Mutating a minibinder against a DUF6471 protein

The target is the DUF6471 domain-containing protein from Ralstonia pickettii.

Target sequence: MGVPESVRGAESKIQRGSFRFSFFIQILKALDSEYPAQWEPYLETDDSWETAAARILRHELDASDMDIHTFAMRLSEMEISIEAETLESIVSLGEFPFSLVLQLSSFAPVSQLCRFVDQKDIEETAGIR

Starting binder sequence: PSKEERLLQAFRELVNQGDEPDREELQEILSQMKAEGNPELMRRFIREAARAALRAFRAQQQQ

Backbone model:
Amino acid sequence: MGVPESVRGAESKIQRGSFRFSFFIQILKALDSEYPAQWEPYLETDDSWETAAARILRHELDASDMDIHTFAMRLSEMEISIEAETLESIVSLGEFPFSLVLQLSSFAPVSQLCRFVDQKDIEETAGIR
Amino acid sequence: PSKEERLLQAFRELVNQGDEPDREELQEILSQMKAEGNPELMRRFIREAARAALRAFRAQQQQ
Repeated sequence: MGVPESVRGAESKIQRGSFRFSFFIQILKALDSEYPAQWEPYLETDDSWETAAARILRHELDASDMDIHTFAMRLSEMEISIEAETLESIVSLGEFPFSLVLQLSSFAPVSQLCRFVDQKDIEETAGIR
Repeated sequence: PSKEERLLQAFRELVNQGDEPDREELQEILSQMKAEGNPELMRRFIREAARAALRAFRAQQQQ
């Protein structure tokens, strides 16, 4: 009998949106966790988790000499279509999913992100061998 | 199942429920994890959260 597990897996394992990067920030701060050194200035403030998330992602874009327009173009090369204005809005509001940070890292590796997830797995997911 | 295993299970269920988990429920789980004082448990939680985001990324590539 063909195994219906692939159907069950698709129905129960398909994530309806990934959780926001700001939730990951909440986790890191609540556990006093080690995090990438370049994130420290944005985590040692009284700012909201969303503000910290926005500043962190902007920092990582700046570190790779990437503006929002270039980021949108690189995402489209991965078949992720988003208008630059829309991308700028979600980045500035800090309301983007954590998966967006992984997508950035797939073509512009984020320093020390490997302490959380292997870069090999990120590149494999993006279709980069 | 041990208290640590139940806490890991609750956390995993919470971070996989979508892009807006209940922040108060998340904070309560995190407070209990912090009270356990187990650095390895905390590292596992953080890696579980990152793996959930990777699974979401993978799912996006299949849409």

Every structure and every effect on binding described here is a computed prediction, not a measurement.

1. Is Q27E+A53G predicted to be beneficial, detrimental or neutral for the starting binder, the first parent? Detrimental. In binder helix 2, Glu27 keeps the hydrogen bond that glutamine makes to target Gln26. In helix 3, Ala53 rests against target Phe98, which glycine only grazes. Losing that methyl group may leave a gap and make the helix more flexible. The parent stays.

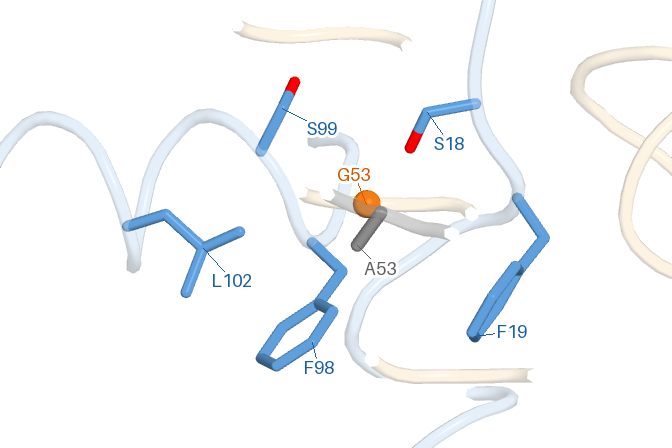
A53G near target Phe19, Phe98 and Leu102, with the old side chain gray, the new one orange and target residues blue. Throughout, dashed lines are the polar contacts of just the one model drawn; only those that persist from model to model count as bonds in the text.

2. Would A49I+L54I lose grip on the target? Yes, its predicted grip loosens greatly, so it is dropped. In binder helix 3, Ile49 adds target Ile27 and Phe98 to alanine's partners, Phe19 and Phe24, while position 54 trades target Thr125 for Val117. Both sites remain hydrophobic, so isoleucine's shape, branched near the backbone, may be the problem.

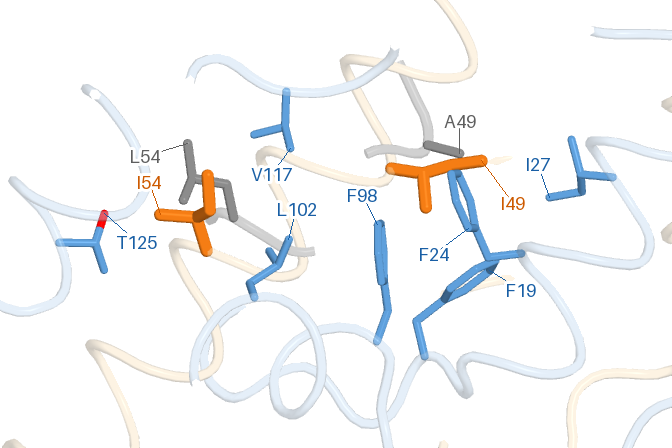
A49I+L54I among target Phe19, Phe24, Phe98, Leu102 and Val117.

3. Is R23T+A50M expected to enhance affinity, reduce it or leave it alone? To reduce it sharply, and the parent stays. Arg23, in binder helix 2, hydrogen-bonds to target Ser22 and Gln26, lies against Phe23 and Trp49, and forms a salt bridge with Glu50. Threonine keeps almost none of this. In helix 3, Ala50 sits against target Phe98 and Phe116; methionine also reaches Phe24 and Val117, possibly overfilling a tight space.

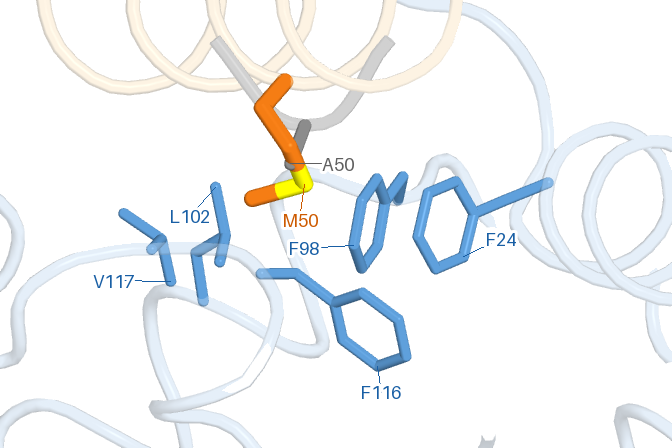
A50M among target Phe24, Phe98, Phe116 and Val117.

4. Is predicted binding enhanced by K34E+A49Y? No, it is greatly diminished, and neither mutation is kept. Binder Lys34, in helix 2, touches target Leu31 and pairs with the negative charge of Asp32; glutamate does neither. Binder Tyr49 reaches beyond alanine's contacts to target Phe23, Ile27, Phe98 and the Arg20 backbone. As with isoleucine, the extra contacts may reflect crowding.

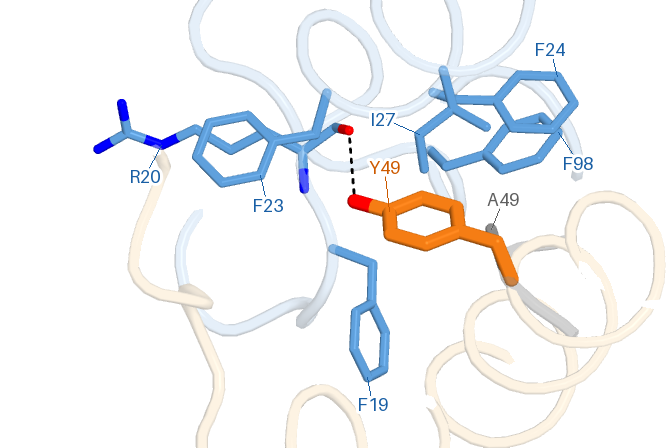
A49Y among target Phe19, Arg20, Phe23, Phe24, Ile27 and Phe98.

5. Is it fair to say that L54E+Q60R outperforms the parent in modelled binding? No, it underperforms and is dropped. Glu54 gives up leucine's contacts with target Leu102, Ile122 and Thr125 and sits near target Asp121, where like charges probably repel. Further along helix 3, Arg60 exchanges a hydrogen bond to target Gln103 for bonds to Ser99 and contact with Ile80.

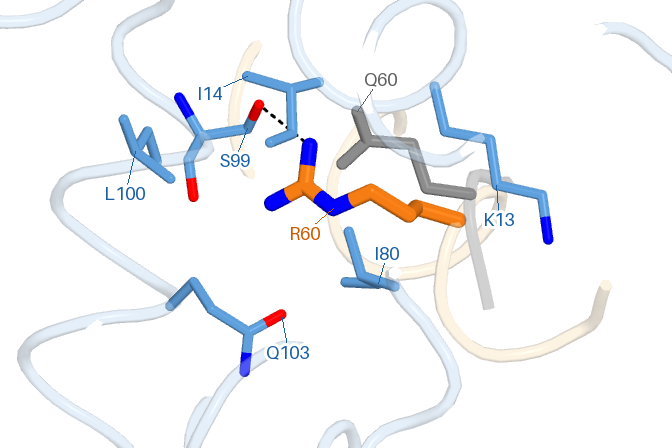
Q60R near target Ile80, Ser99 and Gln103.

6. Which word fits the prediction for G18V+R23V: beneficial, detrimental or neutral? Neutral, so the parent stays. Val18, in the binder's first loop, meets target Arg16, whereas glycine only brushes Gly17. Val23 loses arginine's whole network. Either that network matters less than it appears to, or the new contacts compensate.

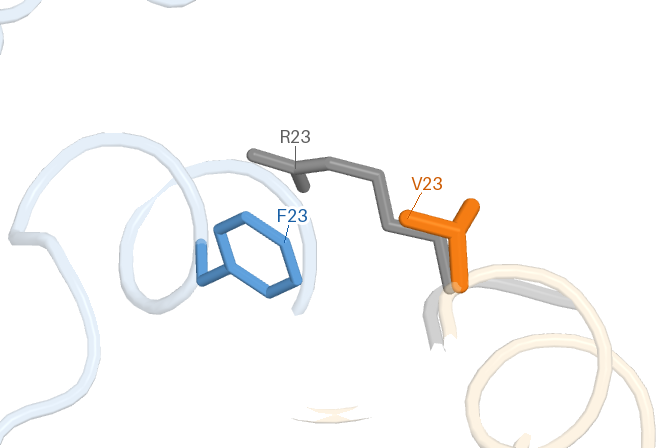
R23V near target Phe23, with the old binder laid onto the new pose.

7. If D19V+E20G were made, would its grip be expected to loosen? Yes, considerably, and the candidate is set aside. In the binder loop, Asp19 skims target residues 16 to 20, and Glu20 forms a salt bridge with target Arg20. Neither replacement holds a steady contact, and binder Arg23 loses its hydrogen bonds, suggesting that the loop helps position helix 2.

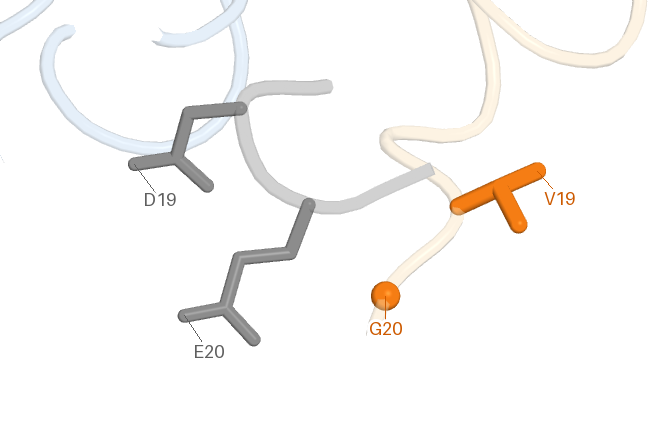
D19V+E20G with the old binder laid onto the new pose and no target residue close enough to draw.

8. Does R23Q+R47L count as affinity-enhancing, affinity-reducing or affinity-neutral? The prediction is affinity-reducing, so the parent stays. Binder Gln23 retains only a hydrogen bond to target Gln26. In helix 3, Leu47 replaces arginine's bond to the target Arg115 backbone with hydrophobic contact to Phe116. Three other binder residues lose hold of target Gln26. This pair alone cannot show which mutation is responsible.

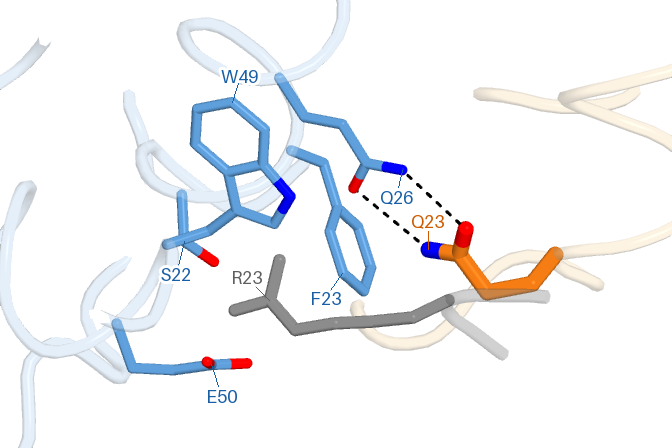
R23Q near target Ser22, Gln26, Trp49 and Glu50.

9. Does D19G+R47L enhance predicted binding? Yes, and this candidate becomes the parent. Binder Leu47 again leaves the target Arg115 backbone for Phe116, a ring that suits a nonpolar neighbour. Gly19, like aspartate, hardly meets the target but may let the loop relax. Since candidate 8 also carries Leu47, the different outcomes point to keeping Arg23, adding Gly19, or both.

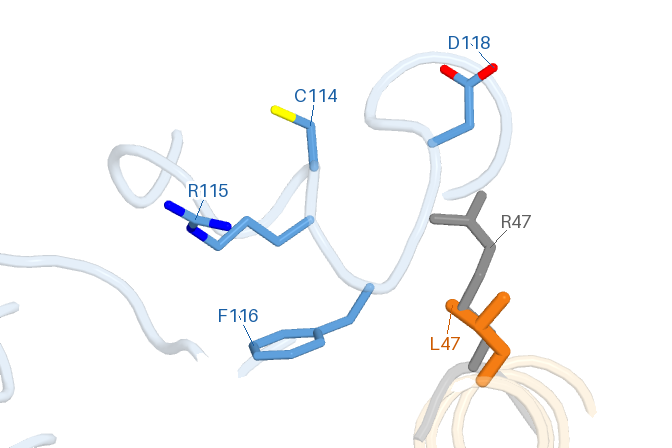
R47L beside target Arg115 and Phe116.

10. Can R23P+L26A be said to outperform the new parent? No, predicted binding is on par, and it is not adopted. In binder helix 2, Pro23 loses all of arginine's contacts, while Ala26 keeps target Phe23 but no longer reaches Gln26 or Ile27. Together with candidate 6, this suggests that Arg23 is replaceable in some settings despite its many contacts.

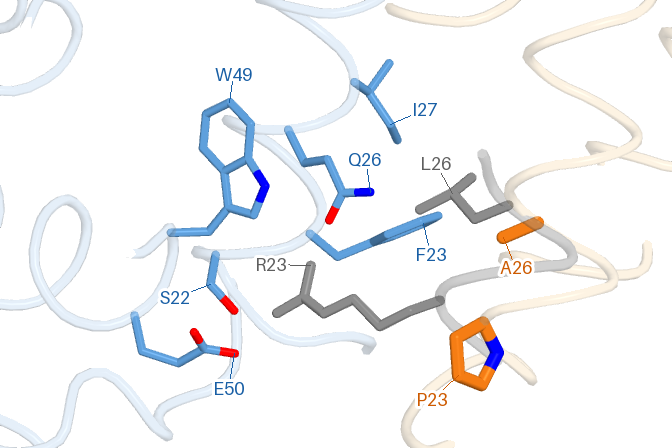
R23P+L26A near target Phe23, Gln26, Ile27, Trp49 and Glu50.

11. Is E20Y+P21I beneficial, detrimental or neutral for computed binding? Neutral, leaving the parent in place. In the binder loop, Tyr20 keeps contact with target Phe23 but loses the salt bridge to Arg20, and Ile21 covers target Phe19 and Phe23 as proline does. New backbone hydrogen bonds from binder Gly19 to target Ser18 and Arg20 may offset the loss.

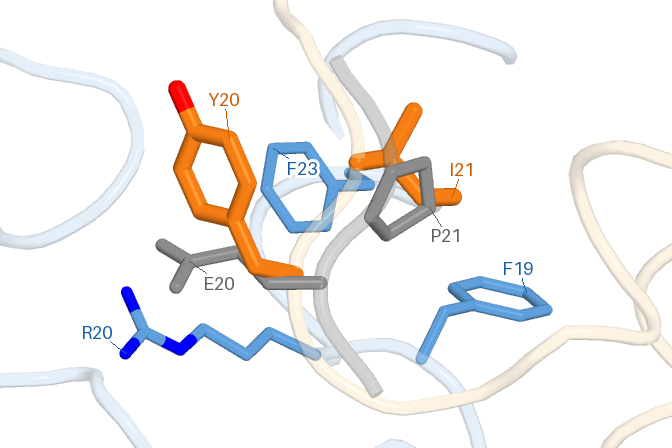
E20Y+P21I beside target Phe19, Arg20 and Phe23.

12. Would V15L+R43E hold the target less firmly? No, its modelled grip stays about the same, and the parent is retained. In binder helix 1, Leu15 meets target Phe19 just as valine does. In helix 3, Glu43 loses arginine's hydrogen bond to the target Arg115 backbone, which appears to be dispensable.

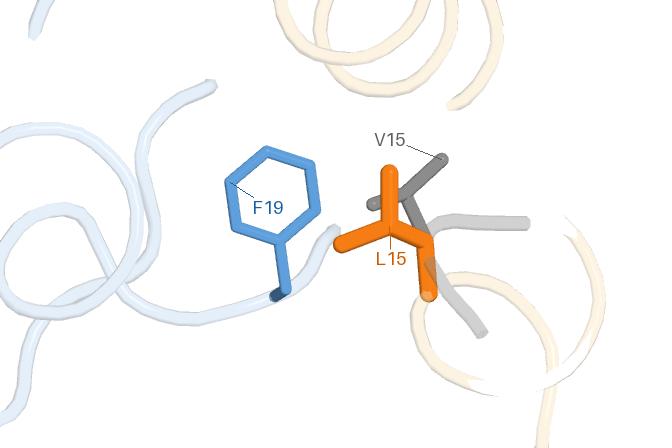
V15L beside target Phe19.

13. Should E20Q+F57W be classed as enhancing, reducing or preserving predicted affinity? Enhancing, and it becomes the parent. In binder helix 3, Trp57 keeps phenylalanine's contacts with target Met78, Leu102, Gln103, Thr125 and Ala126 and adds Ile122, so the larger ring may fill this pocket better. Binder Gln20 trades the salt bridge for hydrogen bonds to the target backbone at Ser18 and Arg20, and also meets Phe19. Either mutation could supply the gain.

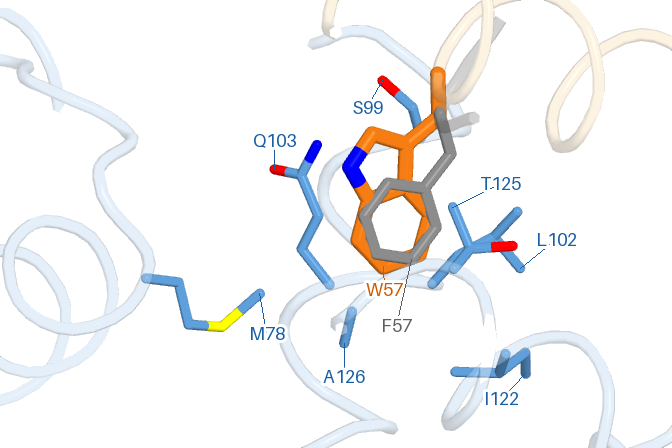
F57W among target Met78, Leu102, Gln103, Ile122, Thr125 and Ala126.

14. Is modelled binding improved by M42K+A53G? No, it is diminished, and the parent stays. In binder helix 3, charged Lys42 nearly loses methionine's hydrophobic contact with target Leu31. Gly53 again gives up close contact with target Phe98. The echo of candidate 1 suggests that alanine's methyl group matters, though neither candidate isolates it.

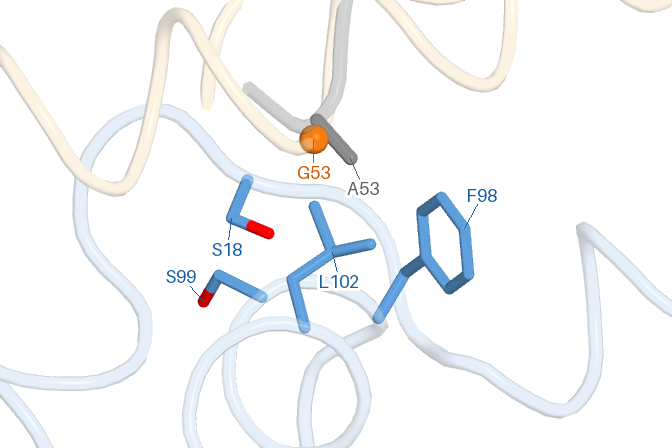
A53G near target Ser18, Phe98, Ser99 and Leu102.

15. Is it accurate to say that I46V+R51G outperforms the parent? Yes, it is predicted to bind better, and both helix 3 mutations carry forward. Binder Val46 keeps isoleucine's contacts with target Phe24, Leu28 and Phe116 but drops Leu31 and Ser33. Position 51 has no lasting target contact before or after. The contacts do not explain this gain.

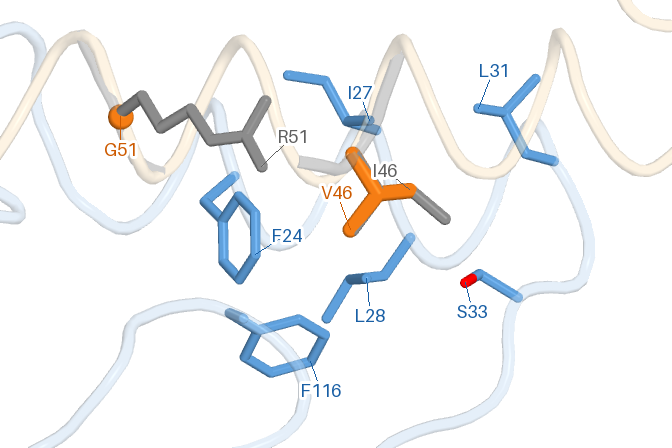
I46V+R51G with target Phe24, Leu28, Leu31, Ser33 and Phe116.

16. Does the prediction make K34E+A50L beneficial, detrimental or neutral? Strongly detrimental, so it is dropped. Binder Glu34 loses lysine's contact with target Leu31. Leu50, like methionine earlier, extends beyond target Phe98 and Phe116 to Phe24 and Val117. Crowding is plausible, but K34E also appears in candidate 4's large loss and may share the blame.

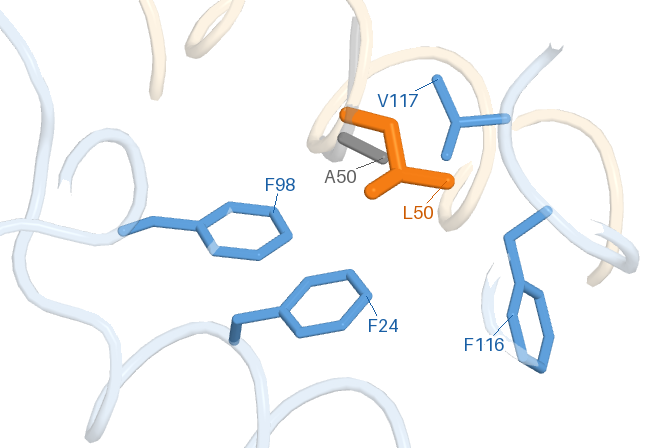
A50L among target Phe24, Phe98, Phe116 and Val117.

17. Would A50F+Q63E lose grip on the target? Yes, its predicted grip loosens greatly, and the parent stays. Binder Phe50 keeps target Phe98 and reaches Leu102 and Val117, but both it and binder Leu47 lose target Phe116. At the binder's previously unengaged end, Glu63 gains a salt bridge to target Arg16. The likelier culprit is a ring too large for alanine's space.

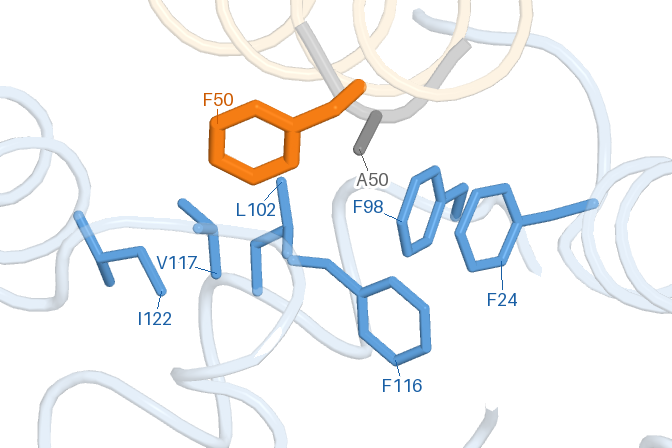
A50F among target Phe98, Leu102, Phe116 and Val117.

The best design overall is candidate 15, which carries D19G+E20Q+I46V+R47L+R51G+F57W. It is predicted to bind far better than the starting binder, and its interface is modelled with confidence.

Final binder sequence: PSKEERLLQAFRELVNQGGQPDREELQEILSQMKAEGNPELMRRFVLEAAGAALRAWRAQQQQ

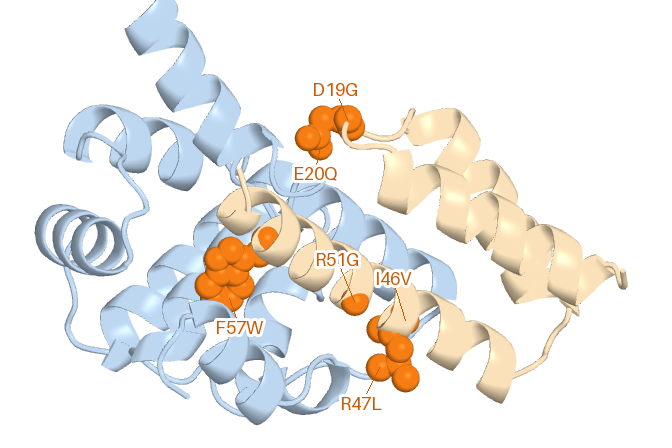
The whole final complex, with the target pale blue, the binder pale orange and side chains that differ from the start as orange spheres.

The predictions favor a binder whose helix 3 fits closely against the target's hydrophobic surface around Phe24, Phe98, Leu102 and Phe116. Because the mutations come in pairs, each preference is an inference. Alanine suits binder positions 49, 50 and 53, with medium nonpolar side chains around them (Val46, Leu47 and Leu54) and a large aromatic, Trp57, beside target Met78 and Ile122.

Elsewhere, the favored design covers target Leu31 with binder Leu30, Met33, Lys34 and Met42. Its loop combines Gly19 with Gln20, which engages target Phe19, Arg20 and Phe23. Binder positions 15, 21, 26 and 43 tolerate the changes tried, while results at 23 are mixed. The predictions argue against bulk at binder positions 49 or 50, glycine at 53, glutamate at 34 or 54, and stripping the loop's contacts at 19 and 20 together. Fit appears to matter more than the number of contacts.